The surface this nanobody covers is part helix, part loop, with hydrophobic side chains lying between a cluster of acidic residues and several lysines. It belongs to a Toprim domain-containing protein from Desulfurobacterium, and the sequence used here may be a single domain of that protein. Every structure and binding outcome below comes from computation, with nothing measured in the lab.

Target: MEREKQRKLKLWLMELKNFINRTENTIIVVEGKRDKIALKKFGIDRVYPLKGKGFHDFAQILSDEIKPQSIILITDFDPEGEIIFQKLQKIFSRYNLPIDTSFREELRKTGIKFVEEIPKRIFK

Starting nanobody: QVQLVESGGGLVQAGGSLRLSCAASGYTVSSLSHGWYRQAPGKERELVAGILRRFGVIYYADSVKGRFTISRDNAKNTVYLQMNSLKPEDTAVYYCAAYDKARKGLTYWGQGTQVTVSS

Backbone model:
């Protein structure tokens, strides 16, 4: 099962990279800078880490200035990351932002717990 | 070592209030994220409130939003759950949890405190 989960993770990375490259107005929101760095190692750009306080301020900037066609939310699967995910969904929905949760749910199936560990899992 | 000790539970009439305390030792309460969970007999443990170390995030389950308030006091190294407008449905054992992300998501649990709300 570890080989199958690693295969799913590689496919997930390829699908995410292809989706981002095919779309100009899709962004990815992650918990922190280390998550952004991890995804960058696979050529995945337009990744925005959460900063300080102000999820409402972030949502307002997205709604007023960036106006993305899709926002892929990817937080960690530990208790803290699940809480952040639920809070972001509620706030972004209040601002009518276009949330994509499908990539996160597919990532869950790979058994990864922390986004920043993806390179370590791939390059084992 | 990390320890969490809950207190402040008891028997209270519906509409009443209780304040639960989670005294932490072995770490500084501001360095970890915390949650309050509850478990009624025959039910799964559920998260009712969370206070995260980062982003100023506070979370409440829909069933307690507006009635419960989570907070922390760094000077007393304690996390609180203020429970107002209590209902019989709030009857459960309440557990404090701390989330140690540096130890790959290890969760520390207290032993729990019973809250019983009579009608």
């Amino acid at each position: 099962m570890e080989r199958e989960k690693q295969r799913k993770l590689k496919l997930w990375l390829m699908e995410l990279k292809n989706f981002i490259n095919r779309t100009e107005n899709t962004i990815i929101v992650v918990e922190g800078k280390r998550d952004k760095i991890a995804l960058k190692k696979f050529g995945i750009d337009r990744v925005y880490p959460l900063k300080g306080k102000g999820f409402h301020d972030f949502a307002q900037i997205l709604s007023d200035e960036i106006k993305p066609q899709s926002i892929i939310l990817i937080t960690d699967f530990d208790p803290e990351g699940e809480i952040i995910f639920q809070k972001l969904q509620k706030i972004f929905s209040r601002y009518n932002l276009p949330i994509d949760t499908s990539f996160r749910e597919e990532l869950r199936k790979t058994g990864i717990k922390f986004v920043e560990e993806i390179p370590k899992r791939i390059f084992k | 070592q990390v320890q969490l000790v809950e207190s402040g539970g008891g028997l209270v009439q519906a509409g009443g209030s209780l304040r639960l305390s989670c005294a932490a030792s072995g770490y500084t309460v501001s360095s970890l994220s915390h949650g309050w969970y509850r478990q009624a007999p025959g039910k799964e443990r559920e998260l009712v409130a969370g206070i995260l170390r980062r982003f100023g995030v506070i979370y409440y389950a829909d069933s307690v939003k507006g009635r419960f308030t989570i907070s922390r006091d760094n000077a007393k190294n304690t996390v609180y759950l203020q429970m107002n407008s209590l209902k019989p449905e709030d009857t459960a054992v309440y557990y404090c949890a701390a989330y140690d992300k540096a130890r790959k998501g290890l969760t520390y649990w207290g032993q729990g405190t019973q809250v019983t709300v009579s009608s």

Residues are numbered sequentially along each chain, without an antibody numbering scheme. In the starting model, CDR2 supplies much of the interface: its Leu52, Phe55, Val57 and Tyr59 lie against the target, and its Arg54 pairs with target Glu31 and Glu80. From CDR3, Tyr99 rests on target Pro79 and Ile83, while Lys101 reaches target Glu31, Asp76 and Asp78. Each variant is made from the best design so far, the incumbent, and compared with it.

Tyr59Leu changes a CDR2 residue that lies against target Ile83 and Gln86 and hydrogen bonds to the latter. The modelled interface improves, and this variant becomes the incumbent. Leucine gives up the hydrogen bond but keeps both neighbors and adds packing with target Lys87 and Lys90. Lysine has a long hydrocarbon stem beneath its charge, which probably makes this stretch of helix a good seat for an aliphatic side chain.

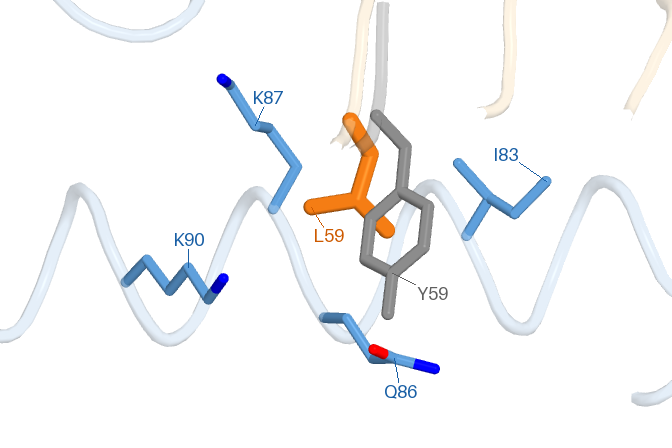
Tyr59Leu beside target Ile83, Gln86, Lys87 and Lys90, with the old side chain gray, the new one orange and the target's residues blue. Throughout, dashed lines are the polar contacts of just the one model drawn; the text goes by what most predictions agree on, which may be fewer bonds.

Arg53Asn replaces a CDR2 arginine that only grazes target Glu80. The variant scores below the incumbent. Asparagine makes the same marginal contact, so direct contacts explain little. One possibility is that a positive charge helps near this acidic surface even without a salt bridge.

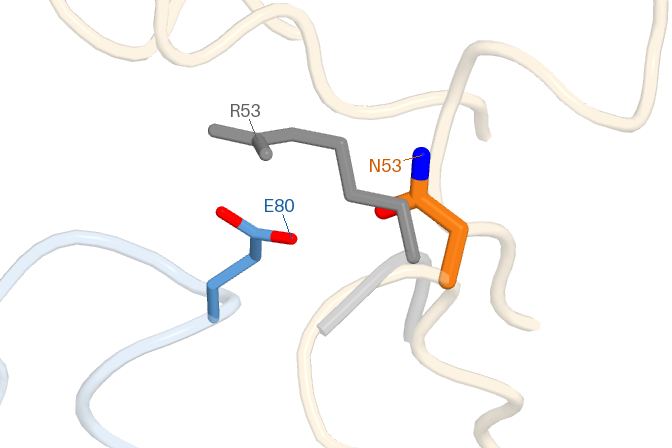
Arg53Asn near target Glu80.

Phe55Tyr adds a hydroxyl to a CDR2 ring nestled among target Leu50, Lys51, Gly52, Ile84 and the target's own Phe55. The mutation is predicted to impair binding. Tyrosine retains only target Lys51 and Phe55, and the binder's neighboring Arg54 loses its salt bridges to Glu31 and Glu80. The site seems to fit phenylalanine closely enough that even a small polar addition unsettles the loop.

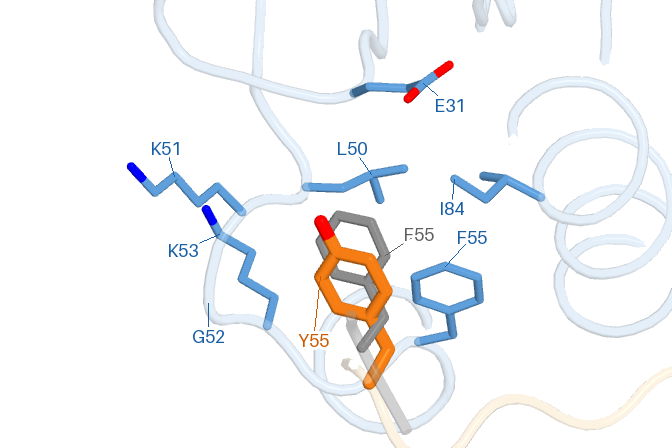
Phe55Tyr with target residues including Leu50, Lys51, Gly52, Phe55 and Ile84.

Arg54Gly removes the CDR2 side chain that bridges to target Glu31 and Glu80. It is strongly disfavored by the calculation. Glycine makes no lasting contact, and binder Phe55 slips away from target Leu50, Phe55 and Ile84. Binder Arg53 picks up Glu80, but that is not enough. Lost charge pairing and a more flexible backbone could both contribute, and positions 54 and 55 appear to hold each other in place.

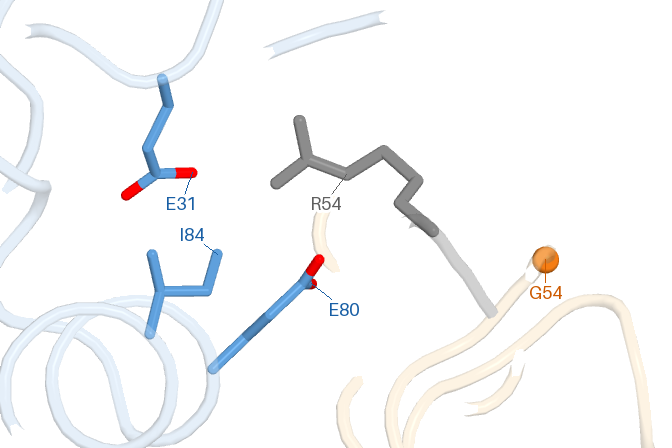
Arg54Gly with target Glu31, Glu80 and Ile84.

Arg53Leu/Phe55Met/Val57Met alters CDR2 in three places. In the incumbent, Arg53 skims target Glu80, Phe55 sits in its site by target Leu50 and Ile84, and Val57 leans on target Phe55 and Lys87. The variant is expected to be a weaker binder. Met55 keeps much of the ring's packing, but Met57 loses Lys87, as does the backbone of binder Ile58. Binder Arg54 trades target Glu80 for Asp76 and Asp78. The loop seems to settle into a less favorable arrangement, for which no single mutation can be blamed.

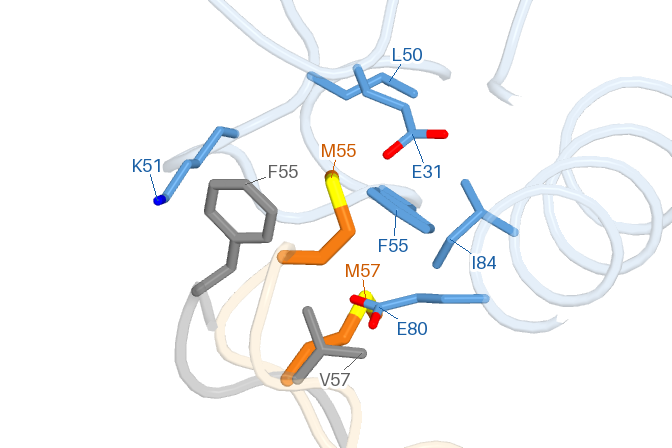
Phe55Met and Val57Met near target Glu31, Leu50, Lys51, Phe55, Glu80 and Ile84, with the old binder laid onto the new pose.

Ser33Glu changes a small CDR1 residue that hydrogen bonds to target Glu80. This variant scores far below the incumbent. The prediction cannot place it reliably on the target, so there are no new contacts to read. A likely cause is that a longer, negatively charged side chain both crowds and repels Glu80.

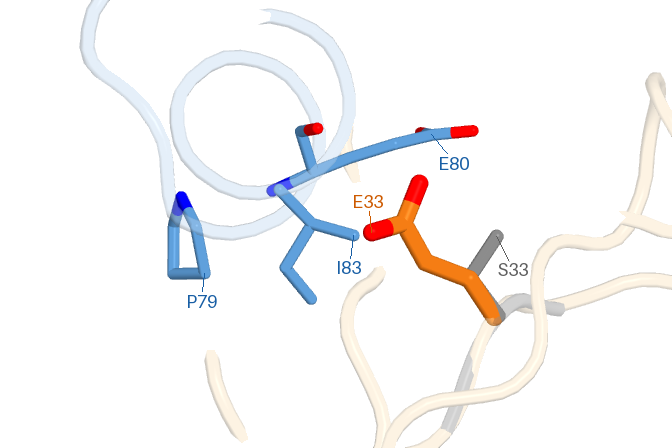
Ser33Glu laid onto the earlier design's pose, next to target Pro79, Glu80 and Ile83.

Phe55Gly takes away the binder ring that contacts target Leu50 through Gly52, Phe55 and Ile84. The modelled interface deteriorates sharply. Glycine has no persistent contact with the target, and binder Arg54 again loses Glu31 and Glu80. This supports the idea that the ring both packs and positions its charged neighbor.

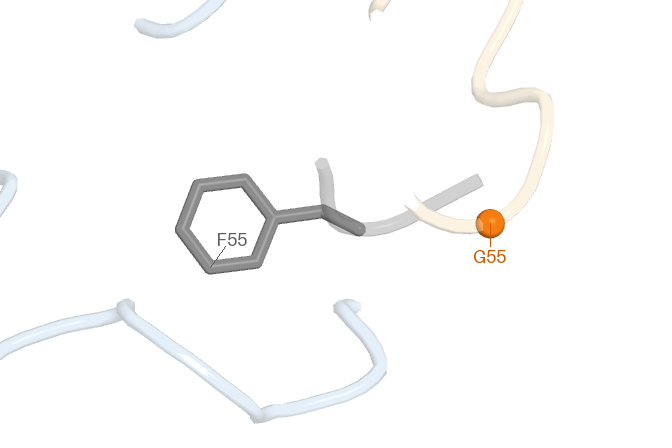
Phe55Gly with the old binder laid onto the new pose and no target residue close enough to draw.

Phe55Asp puts a short acid in place of the same ring, which sits against target Lys51 as well as its hydrophobic neighbors. The mutation is disfavored by the calculation. Aspartate merely brushes target Gly54. Binder Leu52 comes off target Glu80, and Arg54 exchanges its salt bridges for hydrogen bonds to the target backbone at Leu50 and Lys53. A carboxylate is costly to bury, and the nearby lysines apparently offer no substitute for the lost packing.

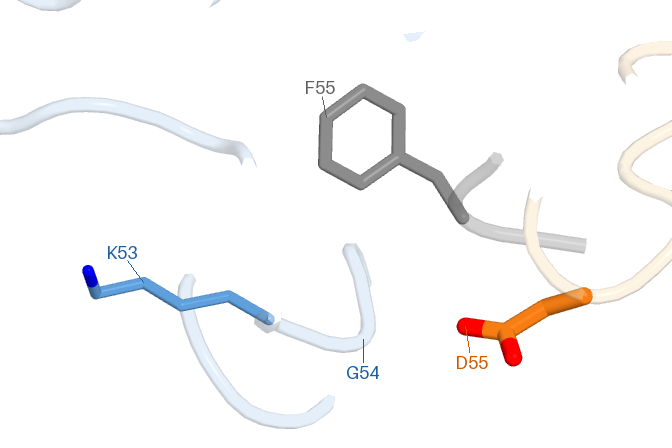
Phe55Asp near target Lys53 and Gly54, with the old binder laid onto the new pose.

Gly50Trp introduces a large ring at a CDR2 position that scarcely reaches target Ile83. It is predicted to impair binding. Tryptophan does settle against Ile83, but binder Leu47 loses its own contact there, Leu59 loses target Lys90, and Arg54 cedes target Glu80 to Arg53. The added bulk seems to displace more than it contributes.

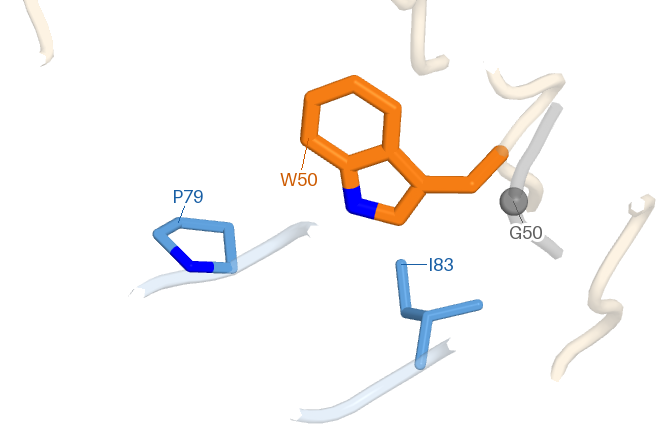
Gly50Trp beside target Pro79 and Ile83.

Phe55Met, now on its own, puts a flexible hydrophobic chain where the binder's ring meets target Leu50, Phe55 and Ile84. The variant is expected to be a much weaker binder. Methionine only skirts target Lys53 and Gly54, and binder Leu52 and Arg54 both lose Glu80. Hydrophobicity alone appears insufficient, which points to the ring's flat, rigid shape. Methionine did occupy the site in the earlier triple variant, so its placement seems to depend on its neighbors. The contacts do not explain why it fares worse than aspartate.

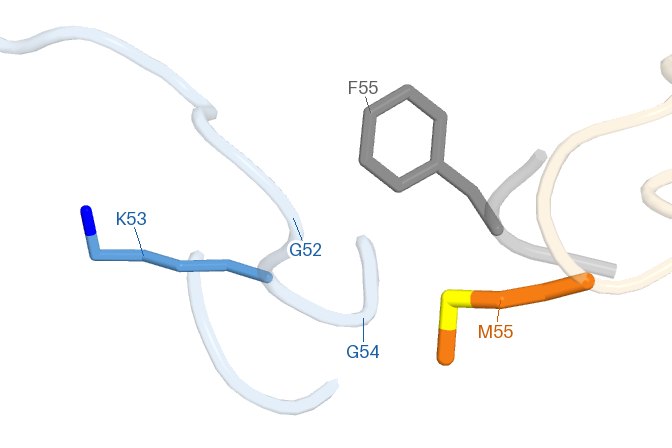
Phe55Met near target Gly52, Lys53 and Gly54, with the old binder laid onto the new pose.

Arg54His/Val57Gln/Gly105Leu spans two loops. In CDR2, Arg54 pairs with target Glu31 and Glu80, and Val57 contacts target Phe55 and Lys87. In CDR3, Gly105 lies at the fringe of target Asp78, Pro79, Lys113 and Phe114. The combination scores far below the incumbent. His54 rests on target Phe55 and Ile84 without salt bridges, Gln57 loses Lys87, and Leu105 finds no stable partner. Binder Phe55 also sheds part of its packing. Losing the arginine is a plausible cause, given Arg54Gly, though the other mutations may share the cost.

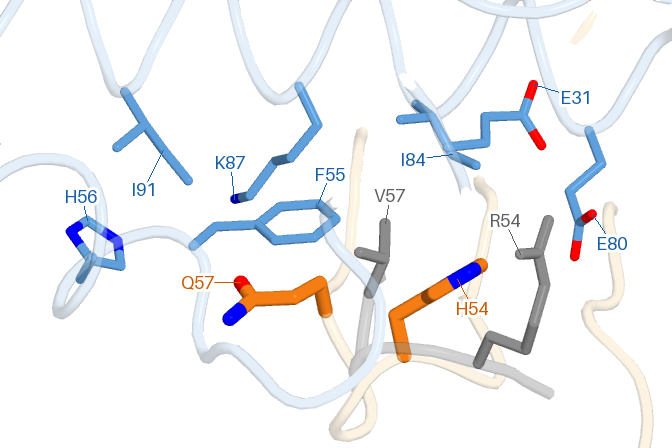
Val57Gln and Arg54His with target residues including Glu31, Phe55, Glu80, Ile84 and Lys87.

Tyr99Phe removes the hydroxyl from the CDR3 ring resting on target Pro79 and Ile83. The variant is favored by the calculation and becomes the incumbent, carrying Leu59 with it. Phenylalanine keeps the same partners, and binder Lys101 adds packing against target Asp78. The hydroxyl had no hydrogen bond to the target, so removing it may spare the cost of burying an unpaired polar group.

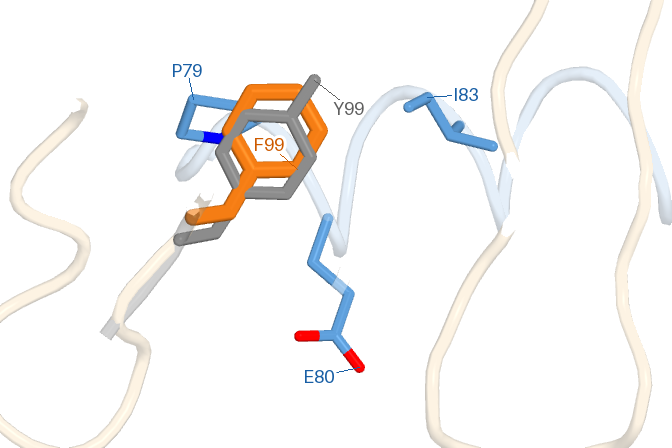
Tyr99Phe with target Pro79, Glu80 and Ile83.

Leu32Lys/Phe99Trp/Thr107Val changes a CDR1 leucine with no regular target contact, the CDR3 ring on target Pro79 and Ile83, and a CDR3 threonine at the edge of Pro79. The modelled interface deteriorates greatly. Yet Trp99 and Val107 have the same partners as their predecessors, and Lys32 stays off the target, so the contacts do not account for the result. If Leu32 supports the nanobody's own loops, a charge there could be disruptive, but that is conjecture.

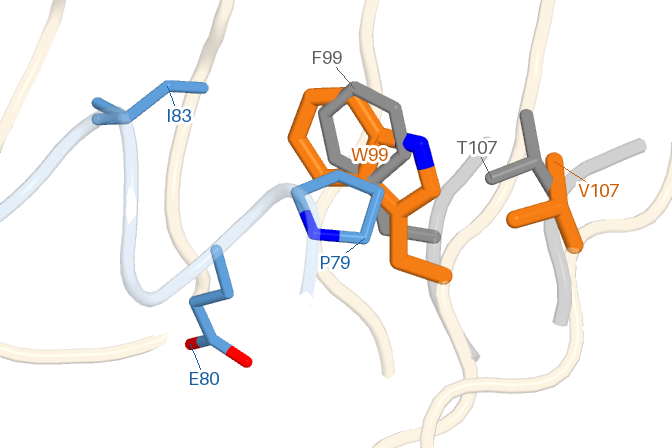
Phe99Trp and Thr107Val in the Leu32Lys variant, with target Pro79, Glu80 and Ile83.

Phe99Trp/Leu106Lys/Thr107Val makes the same two mutations near target Pro79 and Ile83, this time with a change at CDR3 Leu106, which has no sustained contact with the target. The combination is predicted to improve binding and becomes the incumbent. Trp99 keeps Pro79 and Ile83 and now also packs against target Glu80 and hydrogen bonds to it, as an indole NH can and a phenyl ring cannot. Val107 closes onto Pro79. Lys106 stays off the target, but binder Lys104 gains packing with target Phe114 and salt bridges to Glu116 and Glu117.

CDR3 appears to have settled better as a whole, though no mutation can take the credit alone. This variant and the previous one differ only in which leucine becomes lysine, so positions without direct contacts can decide an outcome.

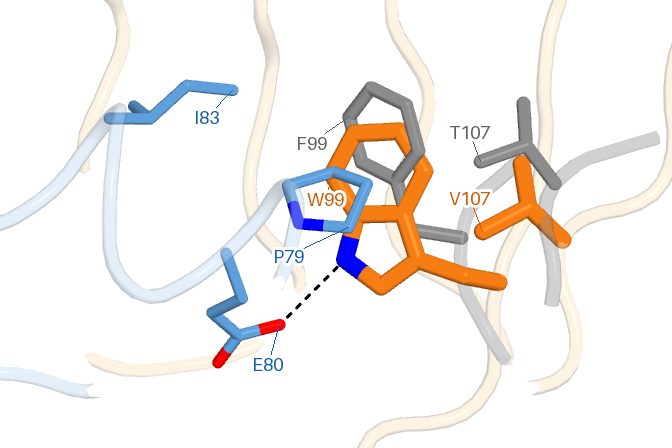
Phe99Trp and Thr107Val in the Leu106Lys variant, with target Pro79, Glu80 and Ile83.

Lys104Arg exchanges one positive side chain for another where CDR3 meets target Phe114, Glu116 and Glu117. The variant scores about level with the incumbent, which stays in place. Arginine preserves the salt bridges and adds some packing against Glu117. The position probably needs a positive charge on a long stem, and either residue supplies that.

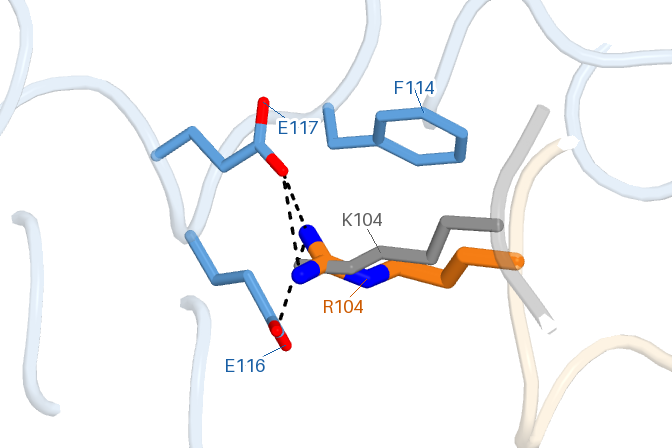
Lys104Arg with target Phe114, Glu116 and Glu117.

Ile58Thr/Leu59Tyr/Lys104Leu changes the CDR2 residue whose backbone hydrogen bonds to target Lys87, the leucine lying along the target helix from Ile83 to Lys90, and the CDR3 lysine paired with target Glu116 and Glu117. It is heavily disfavored by the calculation. Thr58 hardly reaches Lys87, Tyr59 keeps only Ile83, and Leu104 has just a glancing contact with target Phe114. Binder Tyr60 and Asp62 also let go of Lys90, and Arg54 loses target Glu31. Weakening the helix contacts and the CDR3 charge pairing together probably explains the drop, but their shares cannot be separated.

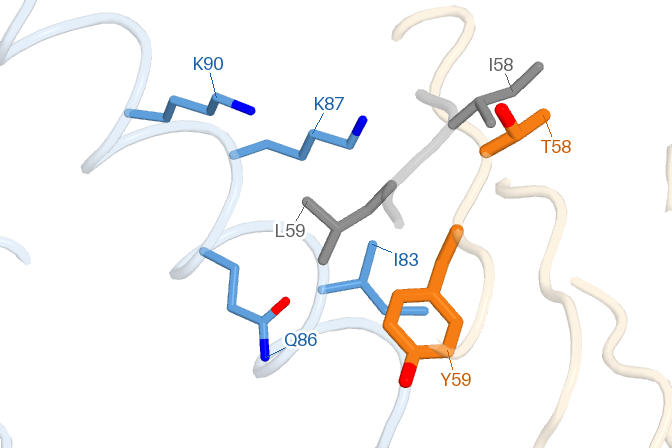
Leu59Tyr and Ile58Thr with target Ile83, Gln86, Lys87 and Lys90.

Leu52Gln places an amide at a CDR2 position that packs against target Glu80, Ile83 and Ile84. The variant is expected to be a far weaker binder. Glutamine still reaches Glu80 and Ile84 but loses Ile83, and the bridge from binder Arg54 to Glu80 breaks. A polar group is probably a poor match for the isoleucine side chains, which cannot replace its hydrogen bonds to water.

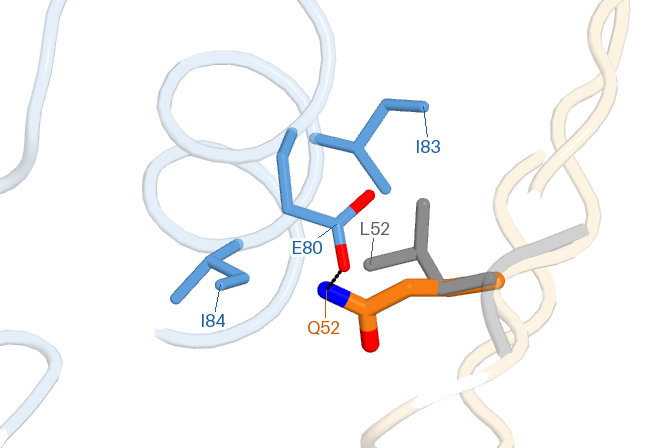
Leu52Gln with target Glu80, Ile83 and Ile84.

The best design overall is Tyr59Leu/Tyr99Trp/Leu106Lys/Thr107Val, with position 99 having passed through phenylalanine on the way. It scores far above the starting nanobody, and its interface is predicted with confidence.

Final nanobody: QVQLVESGGGLVQAGGSLRLSCAASGYTVSSLSHGWYRQAPGKERELVAGILRRFGVILYADSVKGRFTISRDNAKNTVYLQMNSLKPEDTAVYYCAAWDKARKGKVYWGQGTQVTVSS

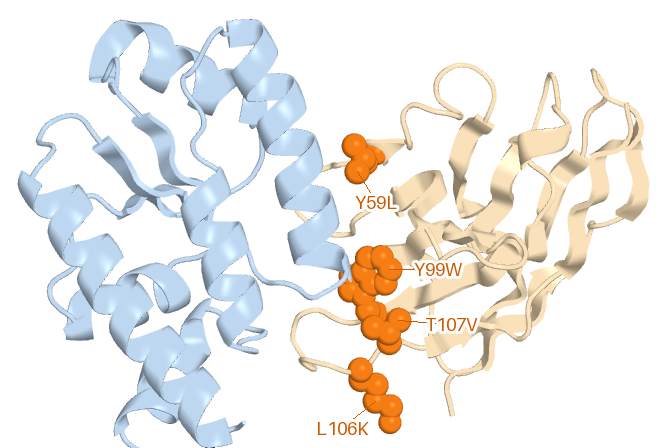
The final complex, with the target pale blue, the binder pale orange and the side chains that differ from the start as orange spheres.

Against this target, the predictions favor a binder that covers the hydrophobic patch around target Pro79, Ile83 and Ile84 and meets the surrounding acids with positive charges. In CDR2, that means an aliphatic Leu52 on the isoleucines, Arg54 bridging target Glu31 and Glu80, and a phenylalanine at 55, where every replacement tried was disfavored. Leucine is preferred to tyrosine at binder position 59, along the helix where the nanobody's backbone and Asp62 engage target Lys87 and Lys90. In CDR1, the small Ser33 suits its place beside target Glu80.

In CDR3, the predictions favor an aromatic ring without a hydroxyl at 99, with the best result coming from tryptophan together with Lys106 and Val107. Lys101 faces target Glu31, Asp76 and Asp78, and either lysine or arginine at 104 serves target Glu116 and Glu117. The changes to avoid in the binder are an acid at 33, great bulk at 50, a polar residue at 52, the loss of either arginine at 53 or 54, and possibly a charge at 32. Many disfavored variants broke a salt bridge of Arg54 without mutating it, so a new side chain is best judged by what happens to its neighbors as well as by what it touches.